# A nanobody against a bacterial DUF2283 protein

A glutamate on a β-strand of the target, a bacterial DUF2283 domain-containing protein, lies within reach of both the CDR2 and CDR3 loops of a 116-residue nanobody. Every structure and binding effect described here comes from computation, and none has been measured.

Target sequence: MKVFYDNEVDAAYIKFSNKKPSQVLELSDGFNVDVNEKKEIIGLEILDASKRIPLDSLFNWAIDKKQFITKRKSA

Starting nanobody: EVQLVESGGGLVQAGGSLRLFCAASGFTVSDYDFAWLRQAPGKRREWVALIYSLGSINYADSVKDRFTISRDNAKNTVSLQMNSLKPEDTAIYFCARRGKPHVDLWGQGTQVTVSS

This is the structural model for those sequences.
């Protein structure tokens, strides 16, 4: 999963998959979801991101490491 | 060379209409996502409308039902029809070719001034 933010346009993109999207679905104002033909979520676009989420949260990820560590180490 | 050139800006009274055009050179508009953004004096640049290569269209809440983004593949242009204009719509309007979330090509901008 990759998180991108552009401060010139105040937009964020959370990429869940490297597969190509086939459709863009608007969930609500400023929230758009890329999906592929298999209905898999490719990414989430957040427009006017500073107005919609705390920007620091884009750079401060908390992963449940207990679940991650007990199953496998990230390489 | 690839470029975007905006036109159609000007001075208009509140309640009036304008149509902005964005002419693309060096690439095919139907292959890319596009946006109109605007910047008022002393304010940050903000999203106005988006048109995706996959067909979807989004608008900022402040312009919904007043502005219409469209694409003309034969003329290789993107347009923004602006109706019911308000003084707060006064800004420099930029056409942009997008990646996600970045803009990878900017136009030079066209001034829209809405007088009361």

Numbering runs sequentially along each chain and follows no antibody scheme. The glutamate is target E45. Each step changes the nanobody (the binder) and compares it with the baseline, the best design up to that point.

## CDR2 and CDR3 against the target's strands

Step 1. What does Y52->N do in CDR2?

Result: Predicted affinity falls. Binder Y52 rests against target V24 and E45 and hydrogen-bonds to N32 and E45, whereas the variant cannot be placed reliably. Asparagine is polar too, but probably lacks the reach and broad surface to do both jobs.

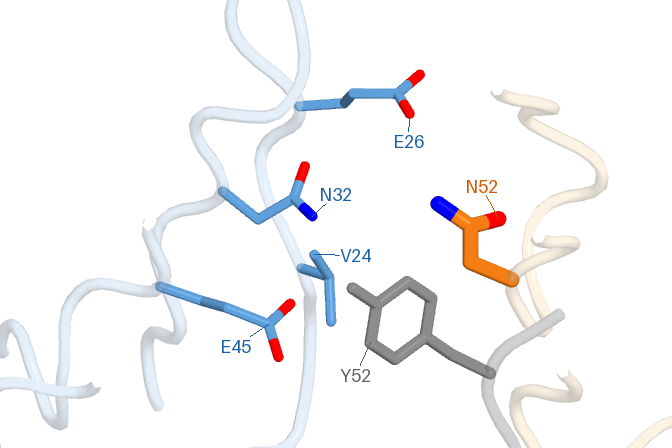
Y52->N near target V24, E26, N32 and E45, with the old side chain gray, the new one orange and target residues blue. Only one of the repeated predictions is pictured each time, with dashes for its possible hydrogen bonds; some don't hold up in repeat predictions, and the text doesn't count them.

Step 2. How does L50->N + P101->A, spanning CDR2 and CDR3, fare?

Result: The pair is predicted to be tolerated, but the baseline stays. Binder N50 only grazes target L47, where the leucine packed. A101 keeps the proline's contacts with target A11, A12 and Y13, loses F4 and Y5, and adds a backbone hydrogen bond to E45. Binder W47 leaves target V9 and A11, while L54 gains a backbone bond to V24, so losses and gains may cancel.

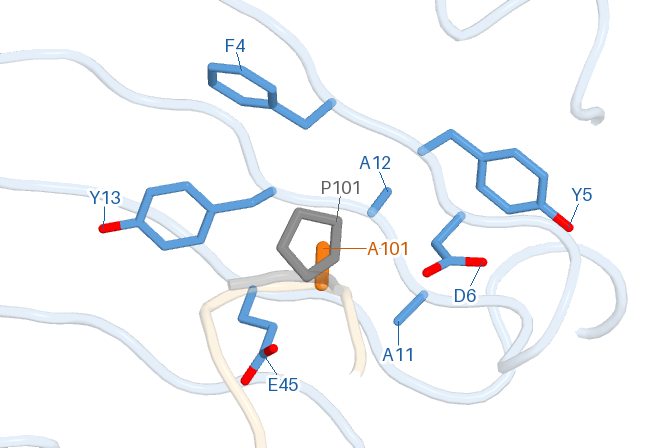
P101->A near target F4, Y5, D6, A11, A12, Y13 and E45.

Step 3. What follows from H102->N in CDR3?

Result: This is a predicted loss. Binder H102 lies against target D6 and hydrogen-bonds to it, and with asparagine the binding geometry becomes uncertain. The ring may supply a fit that a smaller amide cannot.

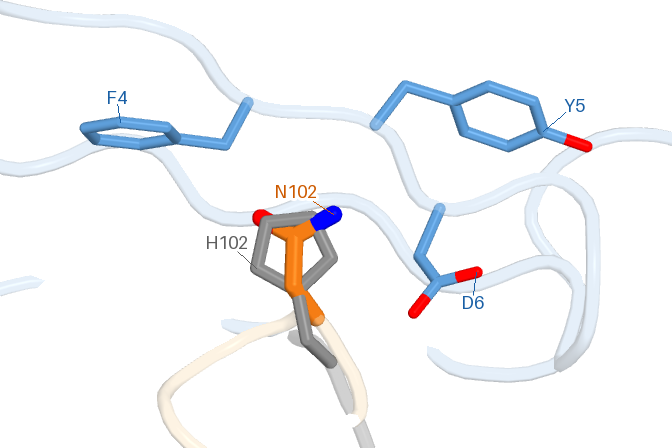
H102->N near target F4, Y5 and D6.

Step 4. How does CDR2 respond to L54->R?

Result: Predicted affinity falls sharply. Binder L54 covers the target stretch from P21 to V24, and the arginine variant yields no dependable complex. A long, charged side chain may be ill suited to this uncharged patch.

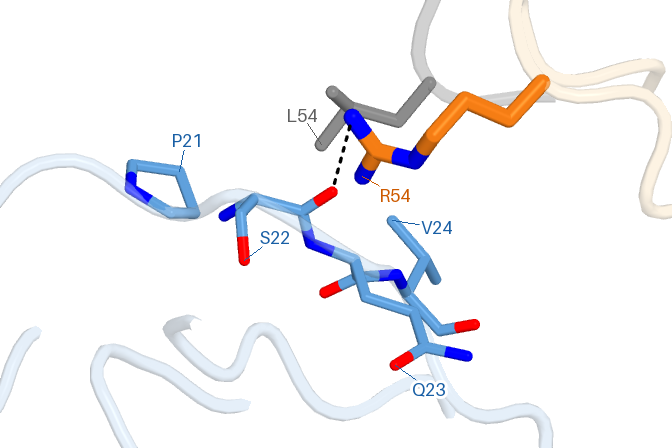
L54->R near target P21, S22, Q23 and V24.

Step 5. What is the effect of N58->W, further along CDR2?

Result: It brings a predicted gain and becomes the baseline. Binder N58 hydrogen-bonded to target E26 and N32. W58 instead lies across target E26, G30 and L47 and hydrogen-bonds to D29. The large indole probably helps by covering more surface while still offering a hydrogen-bond donor.

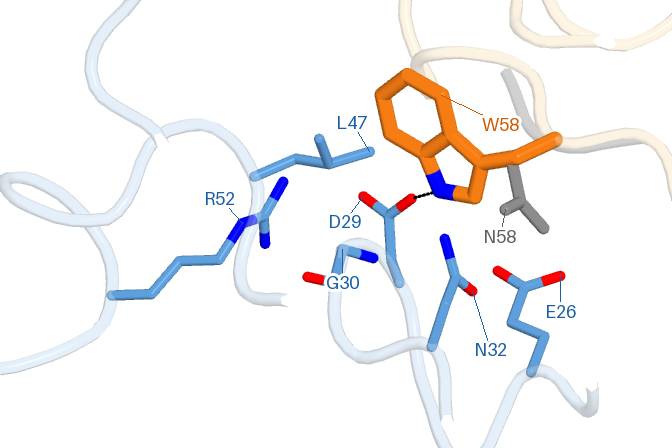
N58->W near target E26, D29, G30, N32, L47 and R52.

## Around target D34 and E45

Step 6. What happens with K100->M in CDR3?

Result: The variant is inferior by the score. Binder K100 runs along target Y13 and forms a salt bridge with D34. Methionine keeps the Y13 contact but has no charge for D34, the likely cost. The neighbouring binder P101 also slips from target Y5 and A11.

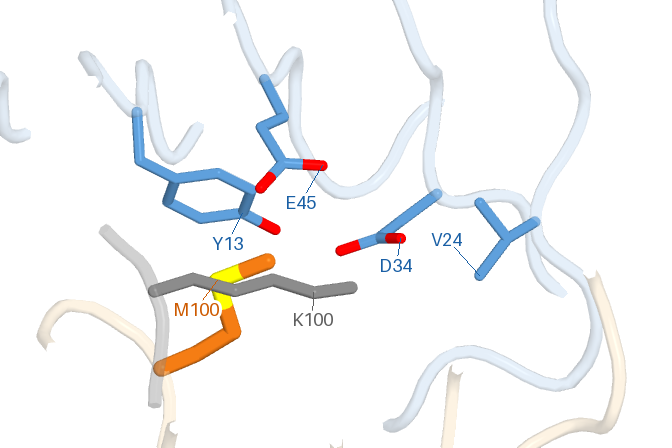
K100->M near target Y13, V24, D34 and E45.

Step 7. How does Y52->L compare with the baseline?

Result: It is predicted to be severely damaging. The tyrosine touched target V24 and bonded to N32 and E45, while the leucine variant has no trustworthy placement. Hydrophobic bulk alone seems insufficient beside these polar partners.

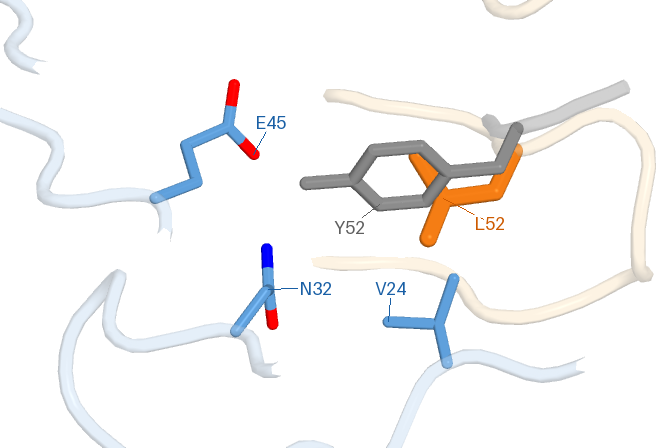
Y52->L near target V24, N32 and E45.

Step 8. What does an aromatic ring do in K100->F?

Result: Predicted affinity drops. Like methionine, phenylalanine meets target Y13 but gives up the salt bridge to D34, which again points to the charge. Some CDR2 contacts also go, including binder L50 with target L47, although binder R44 gains a hydrogen bond to target S50.

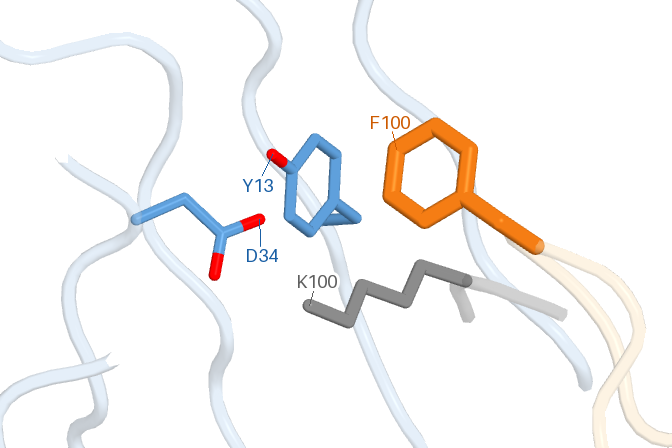
K100->F near target Y13 and D34, with the old binder laid onto the new pose.

Step 9. Where does R98->K in CDR3 leave the design?

Result: Predicted affinity is essentially unchanged, and R98 stays. Lysine forms a salt bridge with target E45 just as arginine does, so the guanidinium group appears to offer nothing special here.

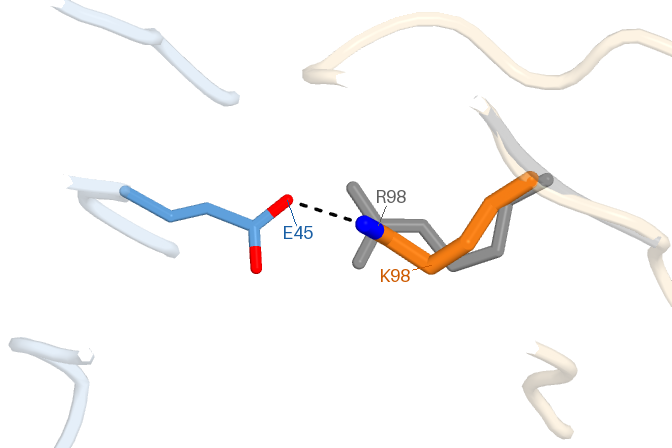
R98->K near target E45.

## The CDR2 edge and neighbouring positions

Step 10. What comes of L54->W?

Result: The change is predicted to be tolerated, and is not kept. Binder W54 holds target P21, S22 and Q23, lets go of V24 and hydrogen-bonds to the S22 backbone. Binder Y52 and S56 lose their hydrogen bonds, perhaps offset by new ones such as a salt bridge from binder E46 to target K51. Since tryptophan fits, size alone is unlikely to explain the arginine result.

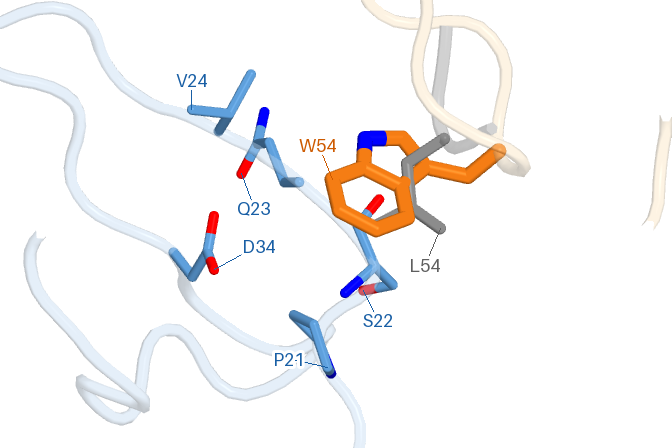
L54->W near target P21, S22, Q23, V24 and D34.

Step 11. How does the combination L54->V + R98->Y perform?

Result: It is superior by the score, and both changes enter the baseline. Binder V54 touches only target S22 and Q23, less than leucine did. Y98 replaces the salt bridge to target E45 with a hydrogen bond and packing, and binder Y52 also settles against E45. Enclosing the glutamate with tyrosines may help, but neither change is tested alone, so the credit cannot be divided.

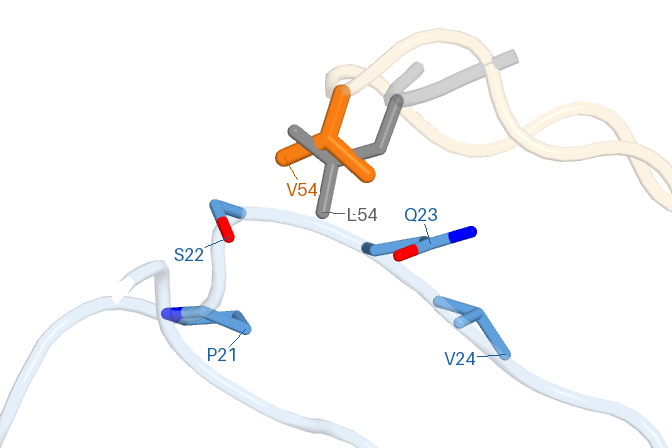
L54->V near target P21, S22, Q23 and V24.

Step 12. What does F34->M in CDR1 do?

Result: The prediction is neutral, and F34 is retained. Neither side chain at binder position 34 makes lasting contact with the target, which is consistent with the lack of effect.

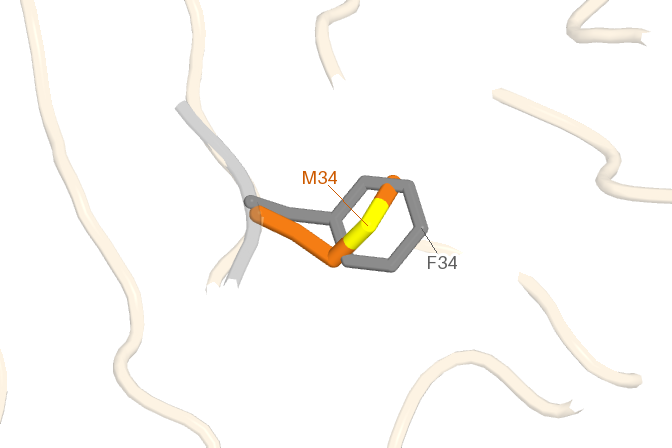
F34->M, with no target residue close enough to be drawn.

Step 13. What about I57->L in CDR2?

Result: Predicted affinity holds level, so the baseline stands. Although it sits between the contacting binder residues S56 and W58, position 57 does not consistently engage the target with either of these similar side chains.

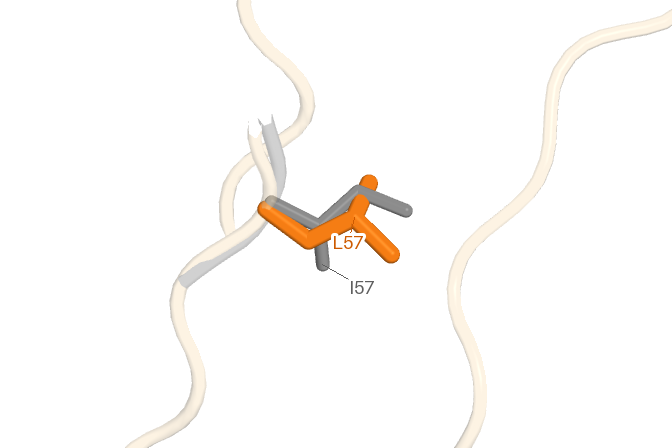
I57->L, with no target residue close enough to be drawn.

## Target E45 and the CDR3 loop

Step 14. How does Y52->F + H102->K fare?

Result: Together they give a predicted loss. Binder F52 still touches target V24 but loses E45 and, without a hydroxyl, the bond to N32. K102 stays against target D6 without the histidine's hydrogen bond. Either loss could be responsible.

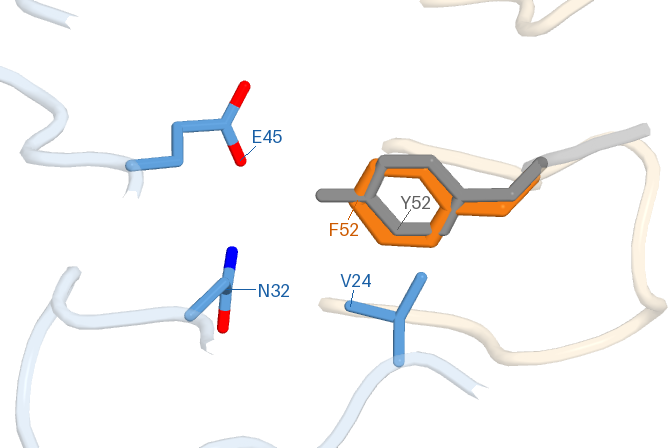
Y52->F near target V24, N32 and E45.

Step 15. What does a positive charge do in Y52->K?

Result: The predicted loss is large. Binder K52 forms a salt bridge with target E45 but abandons the tyrosine's contacts with V24 and N32. Binder S56 also loses its bond to the V24 backbone. An ion pair apparently cannot replace a ring that links several neighbours.

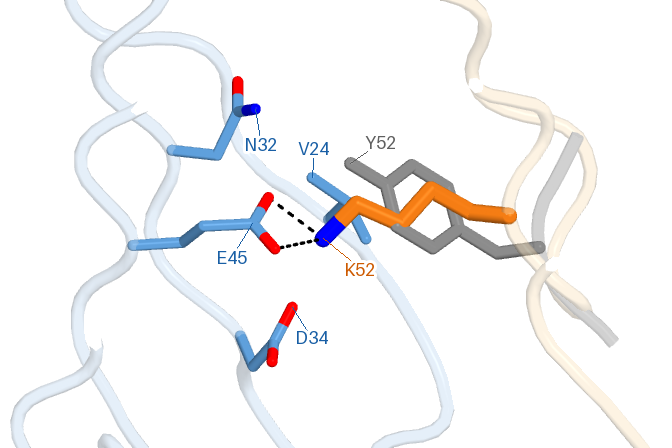
Y52->K near target V24, N32, D34 and E45.

Step 16. What does K100->M do now that V54 and Y98 are present?

Result: It is again inferior by the score. Binder M100 now touches target D34 and E45 as well as Y13, but the salt bridge is gone and binder Y98 no longer packs against E45. The extra contact seems a poor substitute for charge.

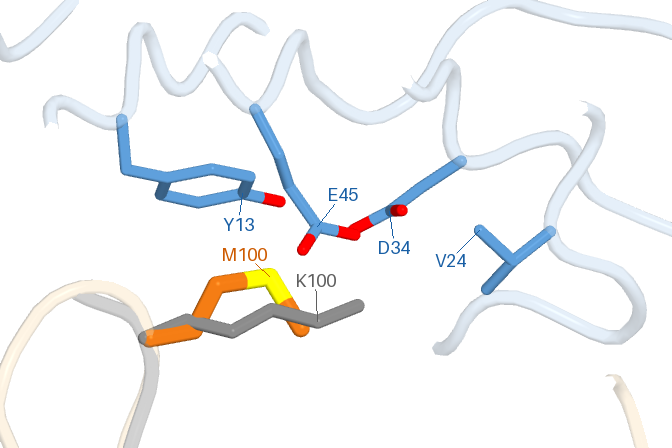
K100->M near target Y13, V24, D34 and E45.

Step 17. What follows from Y52->R + Y59->F, both in CDR2?

Result: Predicted affinity falls steeply. Binder R52 keeps target V24 and pairs with E45, but the bonds from position 52 to N32 and from binder S56 to V24 disappear. Position 59 merely brushes the target before and after. The resemblance to step 15 suggests that losing Y52 is the cause, although this pair cannot establish that.

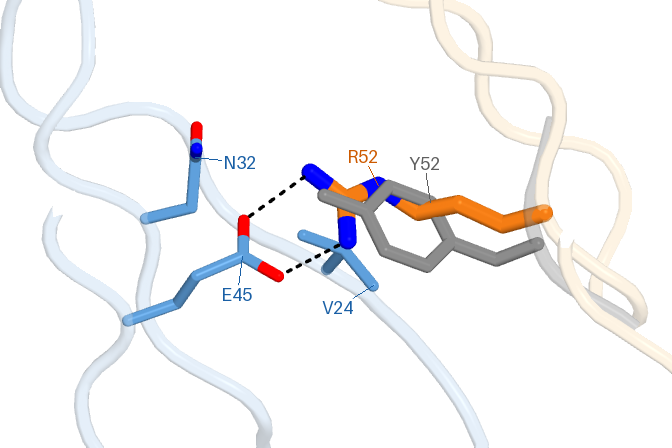
Y52->R near target V24, N32 and E45.

Step 18. What is the effect of G99->E in CDR3?

Result: It is predicted to be advantageous and joins the baseline. Neither residue at binder position 99 has a persistent target partner, so the contacts do not explain the gain. Replacing a flexible glycine might steady the loop, but that is conjecture.

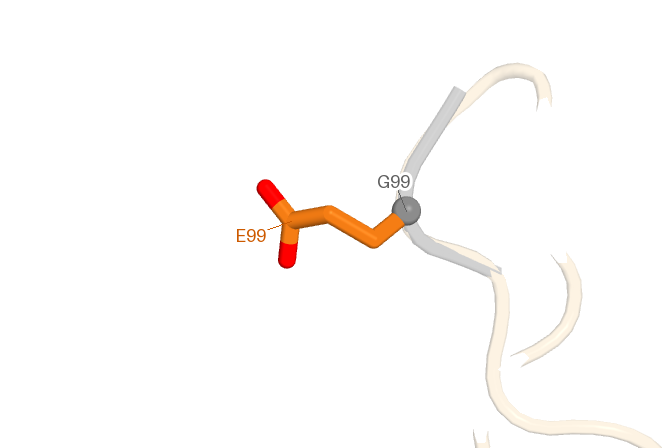
G99->E, with no target residue close enough to be drawn.

Step 19. How does CDR3 respond to P101->D?

Result: The change is predicted to be highly damaging. Binder P101 nestles among target F4, Y5, A11, A12 and Y13, and no reliable complex emerges with aspartate. Alanine was tolerated here alongside L50->N, so the likelier problem is a charge in a largely nonpolar pocket, more than the missing ring.

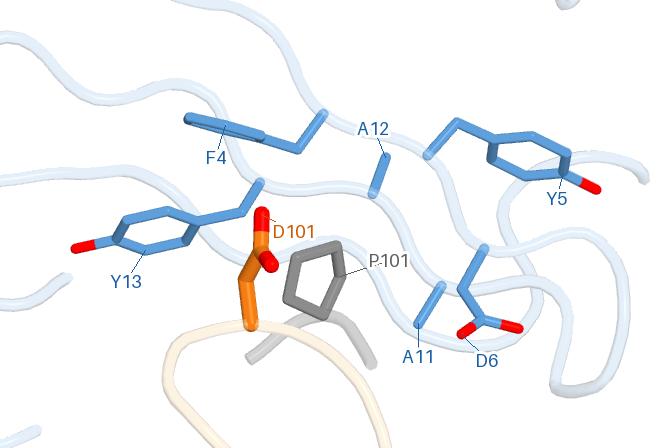
P101->D near target F4, Y5, D6, A11, A12 and Y13, with the variant laid onto the earlier design's pose.

## What the target wants from a binder

The best design comes from step 18 and carries L54->V + N58->W + R98->Y + G99->E. It is far superior to the start by the score, and its interface is predicted with confidence.

Final nanobody: EVQLVESGGGLVQAGGSLRLFCAASGFTVSDYDFAWLRQAPGKRREWVALIYSVGSIWYADSVKDRFTISRDNAKNTVSLQMNSLKPEDTAIYFCARYEKPHVDLWGQGTQVTVSS

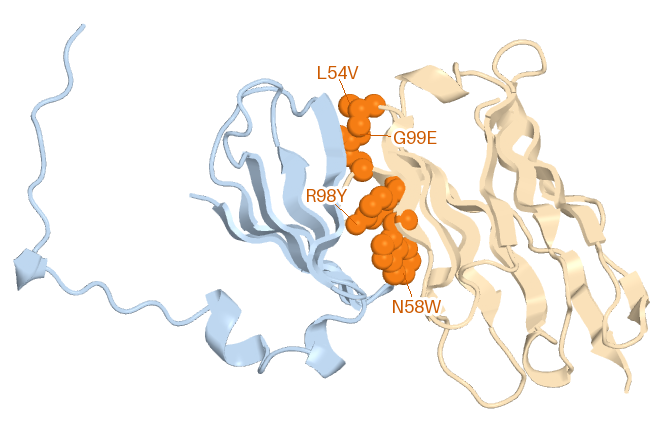
The final complex, with the target pale blue, the binder pale orange and side chains that differ from the start as orange spheres.

In CDR2, the predictions favor tyrosine at binder position 52, its ring against target V24 and its hydroxyl between N32 and E45. They favor tryptophan at 58, spread over target E26, N32 and L47, and an uncharged residue at 54, where valine does well in combination with Y98.

In CDR3, they favor a hydrogen-bonding tyrosine at 98 for target E45 (tested only with V54), lysine at 100 for D34, a compact nonpolar residue at 101 and histidine at 102 for D6. Glutamate at 99 is also favored, for no clear reason. Framework residues L37, W47 and W106 gather around target V9, but are never varied.

The predictions argue against replacing Y52, removing the charge at 100, trading H102 for asparagine, and placing arginine at 54 or aspartate at 101. Although the site is rich in acidic residues, positive charge is not favored everywhere: it appears to suit target D34, while E45 seems better served by side chains that both pack and hydrogen-bond.